Designing an antibody against a Bacillus XtrA/YqaO family protein

A small protein surface made of strands and loops, rich in charged and polar side chains, poses a chemical problem: water already satisfies those groups well. A binder must repay every group it buries with a hydrogen bond, an opposite charge or a close fit. Here the target is an XtrA/YqaO family protein from Bacillus, possibly a single domain of it, and the binder is an antibody Fv.

Target sequence: MKPKTITINDDLSFTGTMEKGKIRVIVVDGNNGTAYETDAPEHGKTIIQTINGKCKRVDYEIGHKLD

Starting heavy and light variable domains: VH: EVQLEESGPELVKPGASVKISCKASGYTFTGGRANWLRQKPGQGLEWIGWVIRDLTNYNEKFKDKATLTADTSSSIVYMHLSSLTSDDNAVYFCTRQRLTSPVPYWGEGTLLTVSS VL: DILMTQTPLSLPVSLGDQASISCRSSQSLVAFDDDNMLEWYLQKPGQSPTLLIYKASNRASGVPDRFSGSGSGTDFTLKISRVEAEDLGVYYCFQVYEAPYTFGAGTKLEVK

The predicted pose of the binder on its target:
Amino acid sequence: MKPKTITINDDLSFTGTMEKGKIRVIVVDGNNGTAYETDAPEHGKTIIQTINGKCKRVDYEIGHKLD
Amino acid sequence: EVQLEESGPELVKPGASVKISCKASGYTFTGGRANWLRQKPGQGLEWIGWVIRDLTNYNEKFKDKATLTADTSSSIVYMHLSSLTSDDNAVYFCTRQRLTSPVPYWGEGTLLTVSS
Amino acid sequence: DILMTQTPLSLPVSLGDQASISCRSSQSLVAFDDDNMLEWYLQKPGQSPTLLIYKASNRASGVPDRFSGSGSGTDFTLKISRVEAEDLGVYYCFQVYEAPYTFGAGTKLEVK
Repeated sequence: MKPKTITINDDLSFTGTMEKGKIRVIVVDGNNGTAYETDAPEHGKTIIQTINGKCKRVDYEIGHKLD
Repeated sequence: EVQLEESGPELVKPGASVKISCKASGYTFTGGRANWLRQKPGQGLEWIGWVIRDLTNYNEKFKDKATLTADTSSSIVYMHLSSLTSDDNAVYFCTRQRLTSPVPYWGEGTLLTVSS
Repeated sequence: DILMTQTPLSLPVSLGDQASISCRSSQSLVAFDDDNMLEWYLQKPGQSPTLLIYKASNRASGVPDRFSGSGSGTDFTLKISRVEAEDLGVYYCFQVYEAPYTFGAGTKLEVK
């Protein structure tokens, strides 16, 4: 769940892979020329906080279903 | 061996414009990040901005002074400086860096002198 | 803008001594992947700056192991375990966390 840096090629492209059973959120920051990825929680929300067009942090809202 | 060749020293009059170039040799940059910085005599370093292909990011202090462009086919990046005054007297450095690398190459600097 | 404060501004040493340079930022330099986006440079007289340390603690290729960087968040240190004549010059910290990218004022390392 912790974000990690995606390597961006000199042409601004990148290569990723899908992983079965995962939903990935990819943040591409054209203001800083950087990219990050994180896996979304199985249940909940993934929140990208920006301030003045700058990516500041990733938050997760995690819910657990009680049976 | 990778070297960055900046254009030579510039002596210009107040109000003029200048275009400084930064050409990579010994390695072909098809893209990557190019930064421009300046150092006034006896002072520290200031970041002006960067260019990655057609993306730019400017220090707000320089947004009306500097325009950065890249010609990826020739491995040359440029900085255009306008409306020059003696406050712009400095050595201007370029850096070039692959986006996959944490280590930039540095140019030797371009001395700009704005005379009255 | 992120203010970078270096101390000391001048650091006289004898060759062979340990040297320590401090850099503080006005806000955290921790990216959301936990990297500290702080670099250390050395500029020798009449030369371009040379990268020593990136991401606070990683030595650039070819940098001697007598150089080490440490710190996190807002407080960073560059140490030189045994100063050599080739280490003399001005050291800068540089934040690449948030544009505009900003340098410290520099620390001049010189022989006393």

All structures here are model-generated, and every effect on binding is predicted from them, not measured. Residues are numbered sequentially along each chain, not by an antibody convention, and binder residues are marked heavy or light. Each step mutates the baseline, meaning the best design so far. At first this is the starting design, which the model cannot place reliably on the target.

Step 1. Is a variant with heavy G31S, L99Y and T100S and light Y97E predicted to bind more tightly than the baseline?

Result: No, less tightly. The mutations add a hydroxyl to CDR-H1, put an aromatic ring and a smaller alcohol into CDR-H3, and trade a ring for an acid in CDR-L3. Neither design has a dependable binding mode, so contacts cannot explain the loss. The baseline stays.

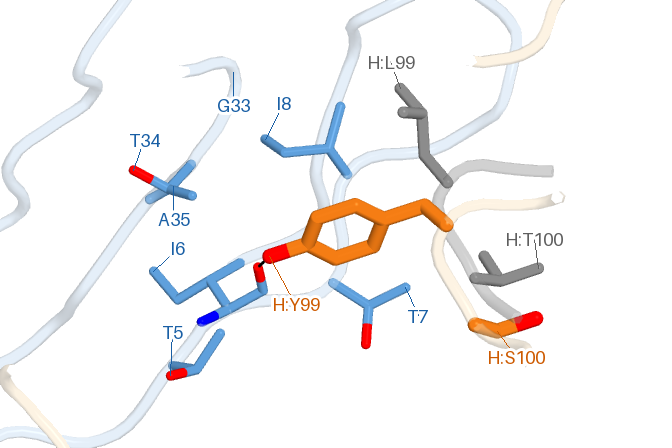
Heavy L99Y and T100S near target Thr5 to Ile8 and Gly33 to Ala35, with old side chains gray, new ones orange and target residues blue. The close-ups each come from a single predicted structure, whose polar contacts are dashed; some don't hold up in repeat predictions, and the text doesn't count them.

Step 2. Are heavy I52P and light D34W and A99S deleterious to predicted binding?

Result: Yes, they are deleterious. Proline restricts the CDR-H2 backbone, tryptophan replaces a CDR-L1 charge with bulk, and serine makes CDR-L3 a little more polar. The placement remains uncertain, so the cause is unknown. None is kept.

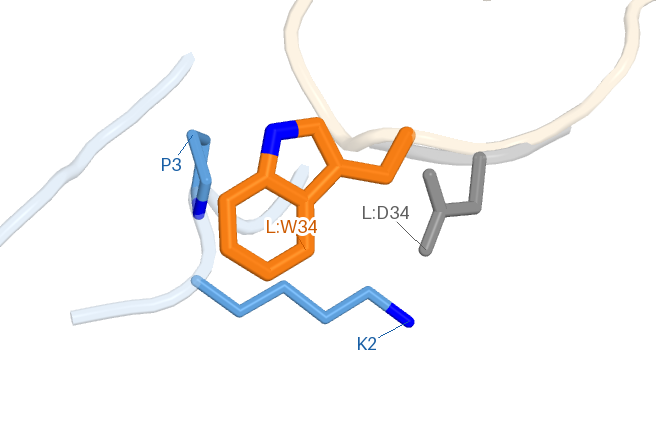
Light D34W beside target Lys2 and Pro3.

Step 3. Do heavy R33L and R98Y and light F32G and D34K weaken the modelled interaction?

Result: Yes, they weaken it. The heavy chain gives up two positive charges, while CDR-L1 loses a ring and has a charge reversed. There is still no trustworthy interface to interpret, and the set is dropped.

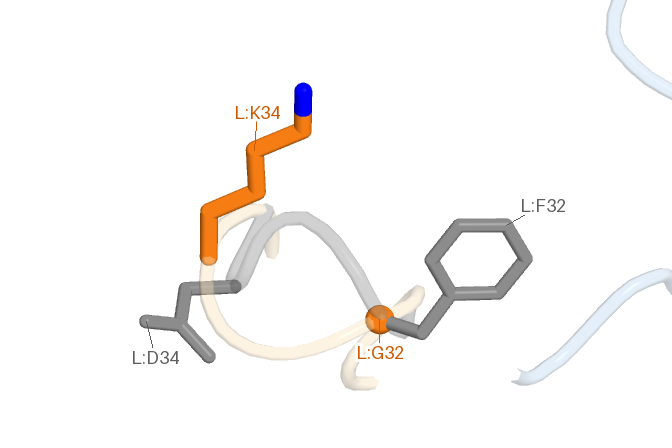
Light F32G and D34K, with the old binder laid onto the new pose and no target residue near enough to draw.

Step 4. How does a variant with heavy L55V and light E98S compare with the baseline in predicted affinity?

Result: It falls short. Both side chains shrink, and CDR-L3 loses an acid. With the complex still unresolved, no contact accounts for the decline, and the starting design remains the baseline.

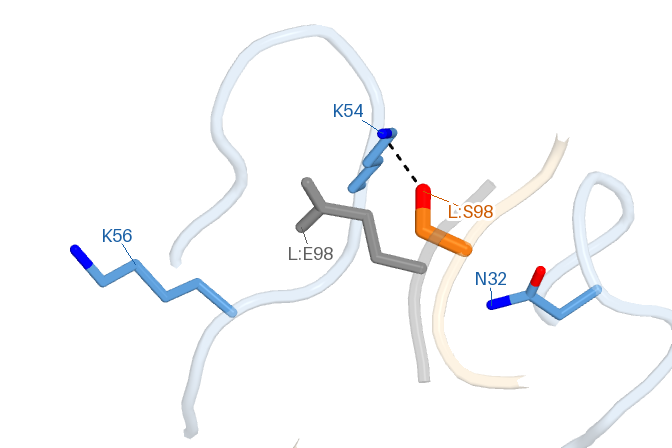
Light E98S near target Asn32, Lys54 and Lys56.

Step 5. Assume heavy L99M and light F32L are introduced. Is binding predicted to drop?

Result: No, it is predicted to rise, and a defined binding mode emerges. Heavy Met99 lies along target Ile8, Asn9 and Asp10, and its backbone donates a hydrogen bond to Asp10. Light Leu32 rests against target Tyr36, Cys55 and Arg57. A flexible methionine may follow the target loop better than a branched leucine, and leucine may fit the second patch better than a rigid phenyl ring. Their shares cannot be separated, and both enter the baseline.

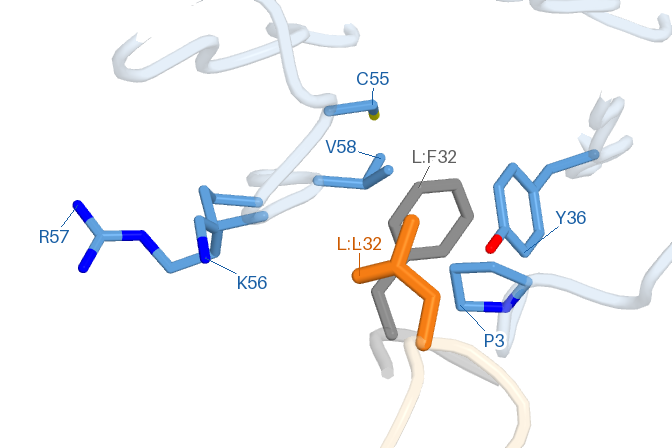
Light F32L among target Pro3, Tyr36 and Cys55 to Val58.

Step 6. Do heavy N57S and light D33G give tighter predicted binding than the baseline?

Result: No, it is about equally tight. Heavy Asn57 hydrogen-bonds to the backbone of target Asn31, which the shorter serine only grazes. Light Asp33 hydrogen-bonds to target Thr5, whereas glycine just brushes Pro3 and Thr5. Meanwhile light Leu32 gains contact with target Lys56 and Val58, perhaps offsetting the lost bonds. The baseline is unchanged.

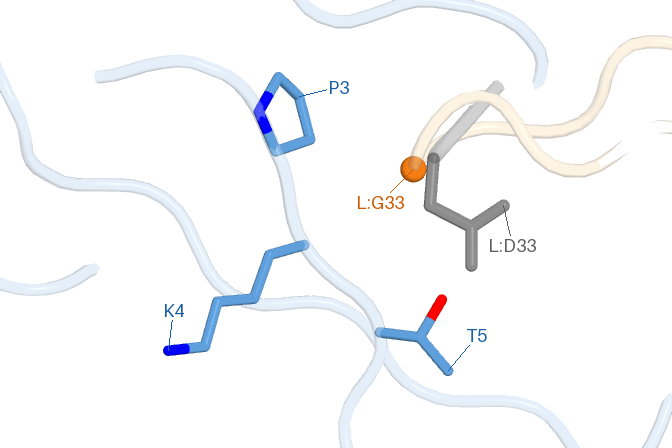
Light D33G beside target Pro3, Lys4 and Thr5.

Step 7. Is the combination of heavy R53K and N57R with light A31E and Y101W expected to harm binding?

Result: No, it is predicted to be advantageous. Light Ala31 hardly reaches target Tyr36, but glutamate leans on it, hydrogen-bonds to it and forms a salt bridge with target Lys54. Heavy Arg57 keeps the bond to the target Asn31 backbone and adds one to Asn32, although heavy Arg33 loses its bond to the Asn32 backbone.

Heavy Lys53 touches target Asp11 and Leu12 but lacks the arginine's bond to the Asp11 backbone. Neither residue at light 101 makes a lasting contact here. The glutamate offers the most obvious chemical gain, but it is not tested alone. All four mutations are carried forward.

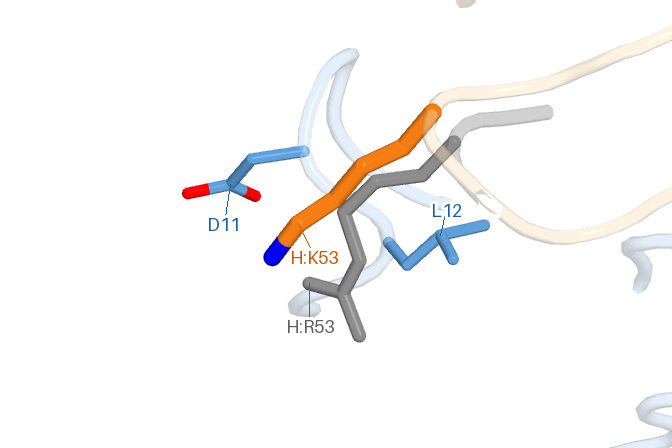
Heavy R53K beside target Asp11 and Leu12.

Step 8. Do heavy L55Q and light E98D loosen the modelled complex?

Result: Yes, the interaction weakens. Heavy Gln55 keeps the leucine's contact with target Leu12 but not with Gly30. Light Asp98 still touches target Lys54 and gains a hydrogen bond to Asn32, but loses the glutamate's salt bridge to Lys56.

The neighbors adjust as well. Heavy Arg33 and the light Ala99 backbone bond to target Asn32, and light Gln27 bonds to target Lys56, while heavy Arg57 loses its bonds to target Asn31 and Asn32. The losses apparently outweigh the gains, and the baseline stays.

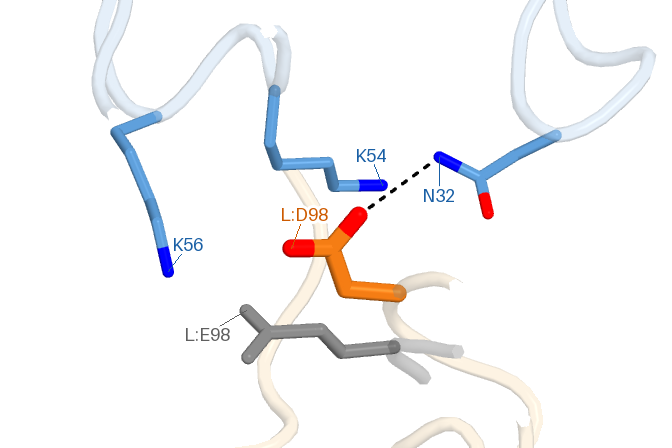
Light E98D with target Asn32, Lys54 and Lys56.

Step 9. Where does a variant with heavy R98H and light L32W stand against the baseline in predicted affinity?

Result: It falls far short, and the model can no longer position it reliably. In the baseline, heavy Arg98 forms a salt bridge with target Asp10, and light Leu32 fits against target Pro3, Tyr36 and Arg57. Histidine is shorter than arginine and mostly uncharged, and tryptophan may be too large for the leucine's place. Either could be responsible, and neither is kept.

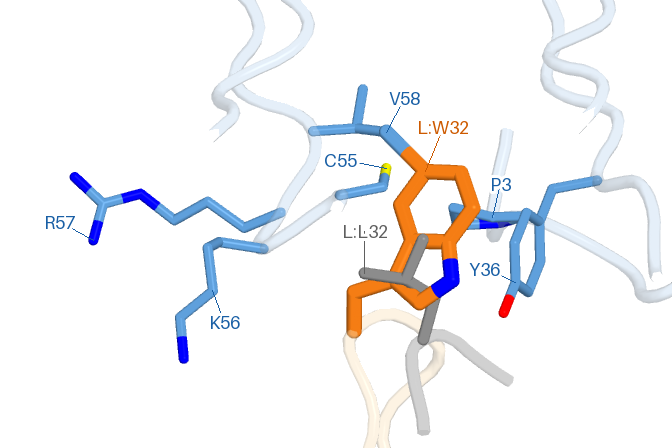
Light L32W among target Pro3, Tyr36 and Cys55 to Val58.

Step 10. Suppose heavy L55Q and R57N and light E98D are made together. Is binding predicted to fall?

Result: No, it is predicted to rise. Heavy Gln55 again touches only target Leu12, and light Asp98 touches target Lys54 without the bridge to Lys56, which bonds to light Gln27 instead. Heavy Asn57 holds the target Asn31 backbone, giving up the arginine's bond to Asn32. Heavy Trp50 trades contact with target Asn32 for a bond to the Asn31 backbone, and heavy Met99 reaches target Gly33.

This variant differs from that of step 8 only at heavy 57, so alongside these two partners asparagine is favored over arginine. The compact amide may let the target loop settle more comfortably. All three mutations join the baseline.

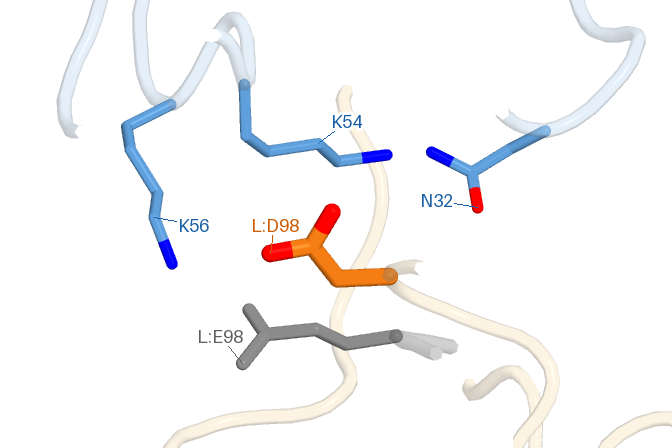
Light E98D near target Asn32, Lys54 and Lys56.

Step 11. Is the variant with heavy G31K and P104V computed to bind more tightly than the baseline?

Result: Yes, more tightly. Heavy Gly31 only skims target Asp10, whereas lysine lies against it. A positive charge plausibly suits this acidic loop, though no salt bridge is seen. Heavy 104 has no persistent target contact as proline or valine, so any effect is presumably indirect.

Heavy Gly32 loses a backbone-to-backbone bond with target Asp10, but heavy Ile52 now touches that residue. Heavy Lys53 bonds to the target Asp11 backbone, and heavy Arg33 to the target Asn32 backbone. Both mutations are kept.

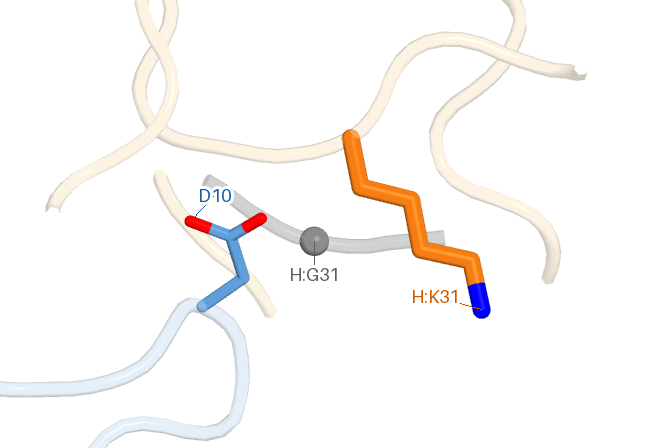
Heavy G31K beside target Asp10, with the old binder laid onto the new pose.

Step 12. Are heavy K53A and R98L and light Y97W detrimental to predicted binding?

Result: Yes, severely. Heavy Ala53 still touches target Leu12 but loses the lysine's hold on Asp11. Heavy Leu98 touches target Asp10 but cannot replace the arginine's salt bridge, and heavy Ile52 slips off Asp10. Light Trp97 keeps the tyrosine's contact and backbone bond with target Lys54 and also reaches Lys56.

Light Asp98 gains a bridge to target Lys56, and light Asp33 sits closer against target Thr5. Light Glu31 moves away from the like charge of target Asp29 but loses its bridge to Lys54. Removing two cations from beside the acidic loop is a likely cause of the decline, though unproven. The baseline holds.

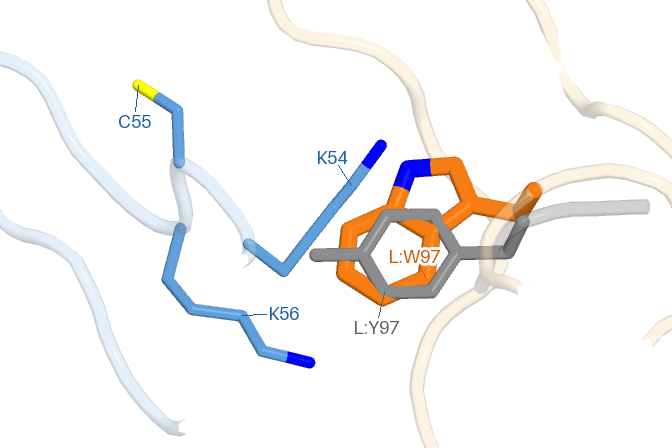
Light Y97W beside target Lys54, Cys55 and Lys56.

Step 13. Do heavy R33P and I52Y and light D98E and W101H weaken the predicted interaction?

Result: Yes, greatly, and no reliable complex remains. In the baseline, heavy Arg33 bonds to the target Asn32 backbone, and light Trp101 now touches and hydrogen-bonds to that same residue. Proline cannot donate such a bond, and histidine offers a smaller ring. Tyrosine may crowd the spot where heavy Ile52 meets target Asp10 and Leu12. Glutamate at light 98, facing target Lys54, is tolerated in earlier baselines and so is a less likely cause. The set is discarded.

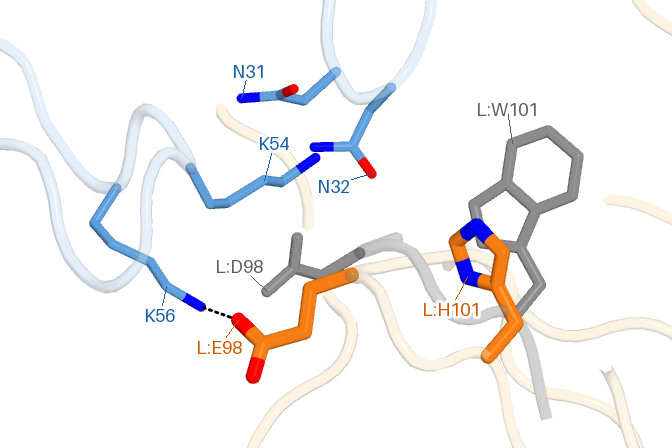
Light D98E and W101H near target Asn31, Asn32, Lys54 and Lys56.

Step 14. How does the expected affinity of a variant with heavy G32H and K53H and light D33S and D34E compare with the baseline's?

Result: It is far lower, and the binding mode becomes uncertain. Histidine adds bulk where heavy Gly32 passes close to target Asp10, and at heavy 53 it replaces the lysine that holds target Asp11 and Leu12. Light Asp33 bonds to target Thr5 and touches Tyr36, but step 6 suggests that shortening it can be tolerated. Light Glu34 keeps the charge that pairs with target Lys2, on a longer chain. The histidines are thus plausible suspects, though neither is isolated. Nothing is carried forward.

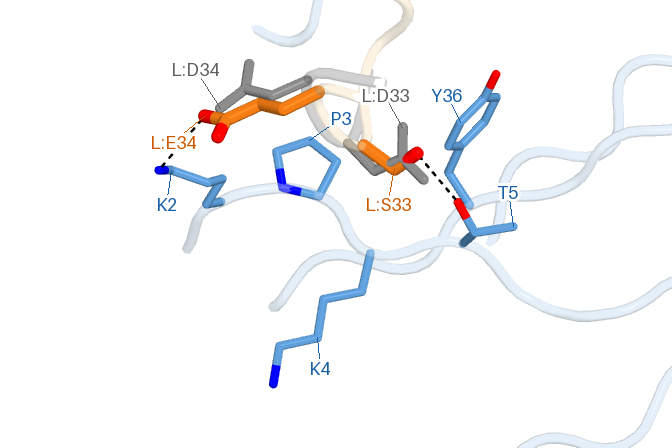
Light D33S and D34E near target Lys2 to Thr5 and Tyr36.

Step 15. Assume heavy I52L and light Q27M, D33F and Y97K are introduced. Is binding predicted to drop?

Result: Yes, sharply, and the model loses a dependable placement. Methionine and phenylalanine cannot reproduce the hydrogen bonds from light Gln27 to target Lys56 and from light Asp33 to target Thr5. Lysine at light 97 would put a positive charge where tyrosine rests on target Lys54. Leucine changes the branching of heavy Ile52 against target Asp10 and Leu12. The cause cannot be narrowed further, and the baseline stays.

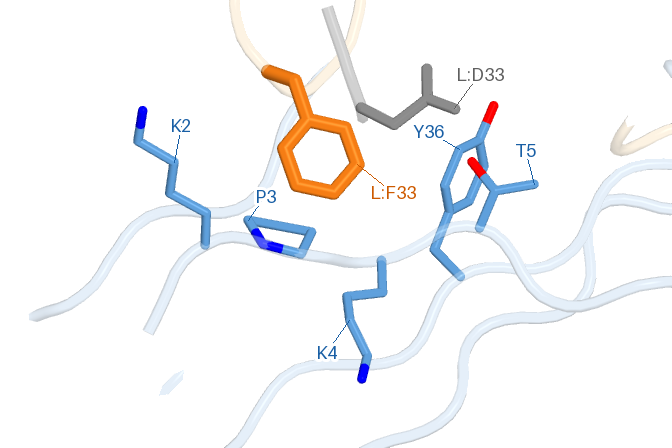
Light D33F near target Lys2 to Thr5 and Tyr36.

The best design overall is that of step 11, carrying heavy G31K, R53K, L55Q, L99M and P104V and light A31E, F32L, E98D and Y101W. It is predicted to bind far better than the starting design, with moderate confidence in its interface.

Final sequences: VH: EVQLEESGPELVKPGASVKISCKASGYTFTKGRANWLRQKPGQGLEWIGWVIKDQTNYNEKFKDKATLTADTSSSIVYMHLSSLTSDDNAVYFCTRQRMTSPVVYWGEGTLLTVSS VL: DILMTQTPLSLPVSLGDQASISCRSSQSLVELDDDNMLEWYLQKPGQSPTLLIYKASNRASGVPDRFSGSGSGTDFTLKISRVEAEDLGVYYCFQVYDAPWTFGAGTKLEVK

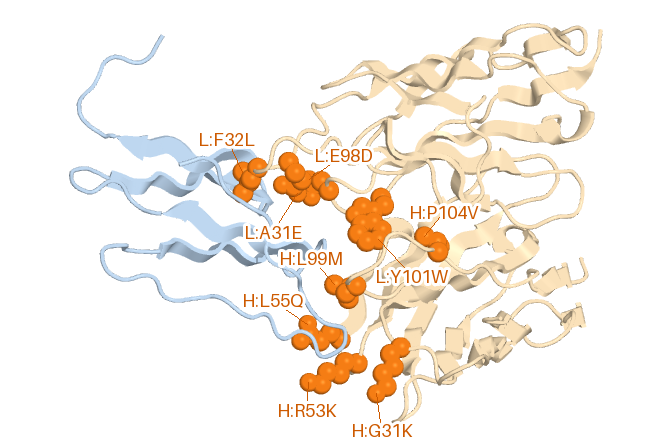
The whole final complex, with the target pale blue, the binder pale orange and side chains that differ from the start as orange spheres.

The predictions favor a binder that matches charge region by region. The target loop from Ile8 to Leu12 suits long cations at heavy 31, 53 and 98, with Arg98 bridging to target Asp10, supported by nonpolar heavy Met99 and Ile52. Target Lys2 and Lys54 suit acids at light 34 and 31 respectively, although light Glu31 also lies close to target Asp29. Light Tyr97 rests on target Lys54, and light Gln27 bonds to target Lys56.

The target patch of Pro3, Tyr36, Cys55, Arg57 and Val58 appears to prefer a medium aliphatic side chain, leucine, at light 32. Target Asn31 and Asn32 take hydrogen bonds from heavy Arg33, Trp50 and Asn57 and from light Trp101 and the light Ala99 backbone.

The predictions disfavor stripping cations from beside the acidic loop, putting large rings at light 32 or heavy 32 and 52, and placing a positive charge against the target's lysines. These lessons come from grouped mutations, so they are firmer for regions of the interface than for any single position.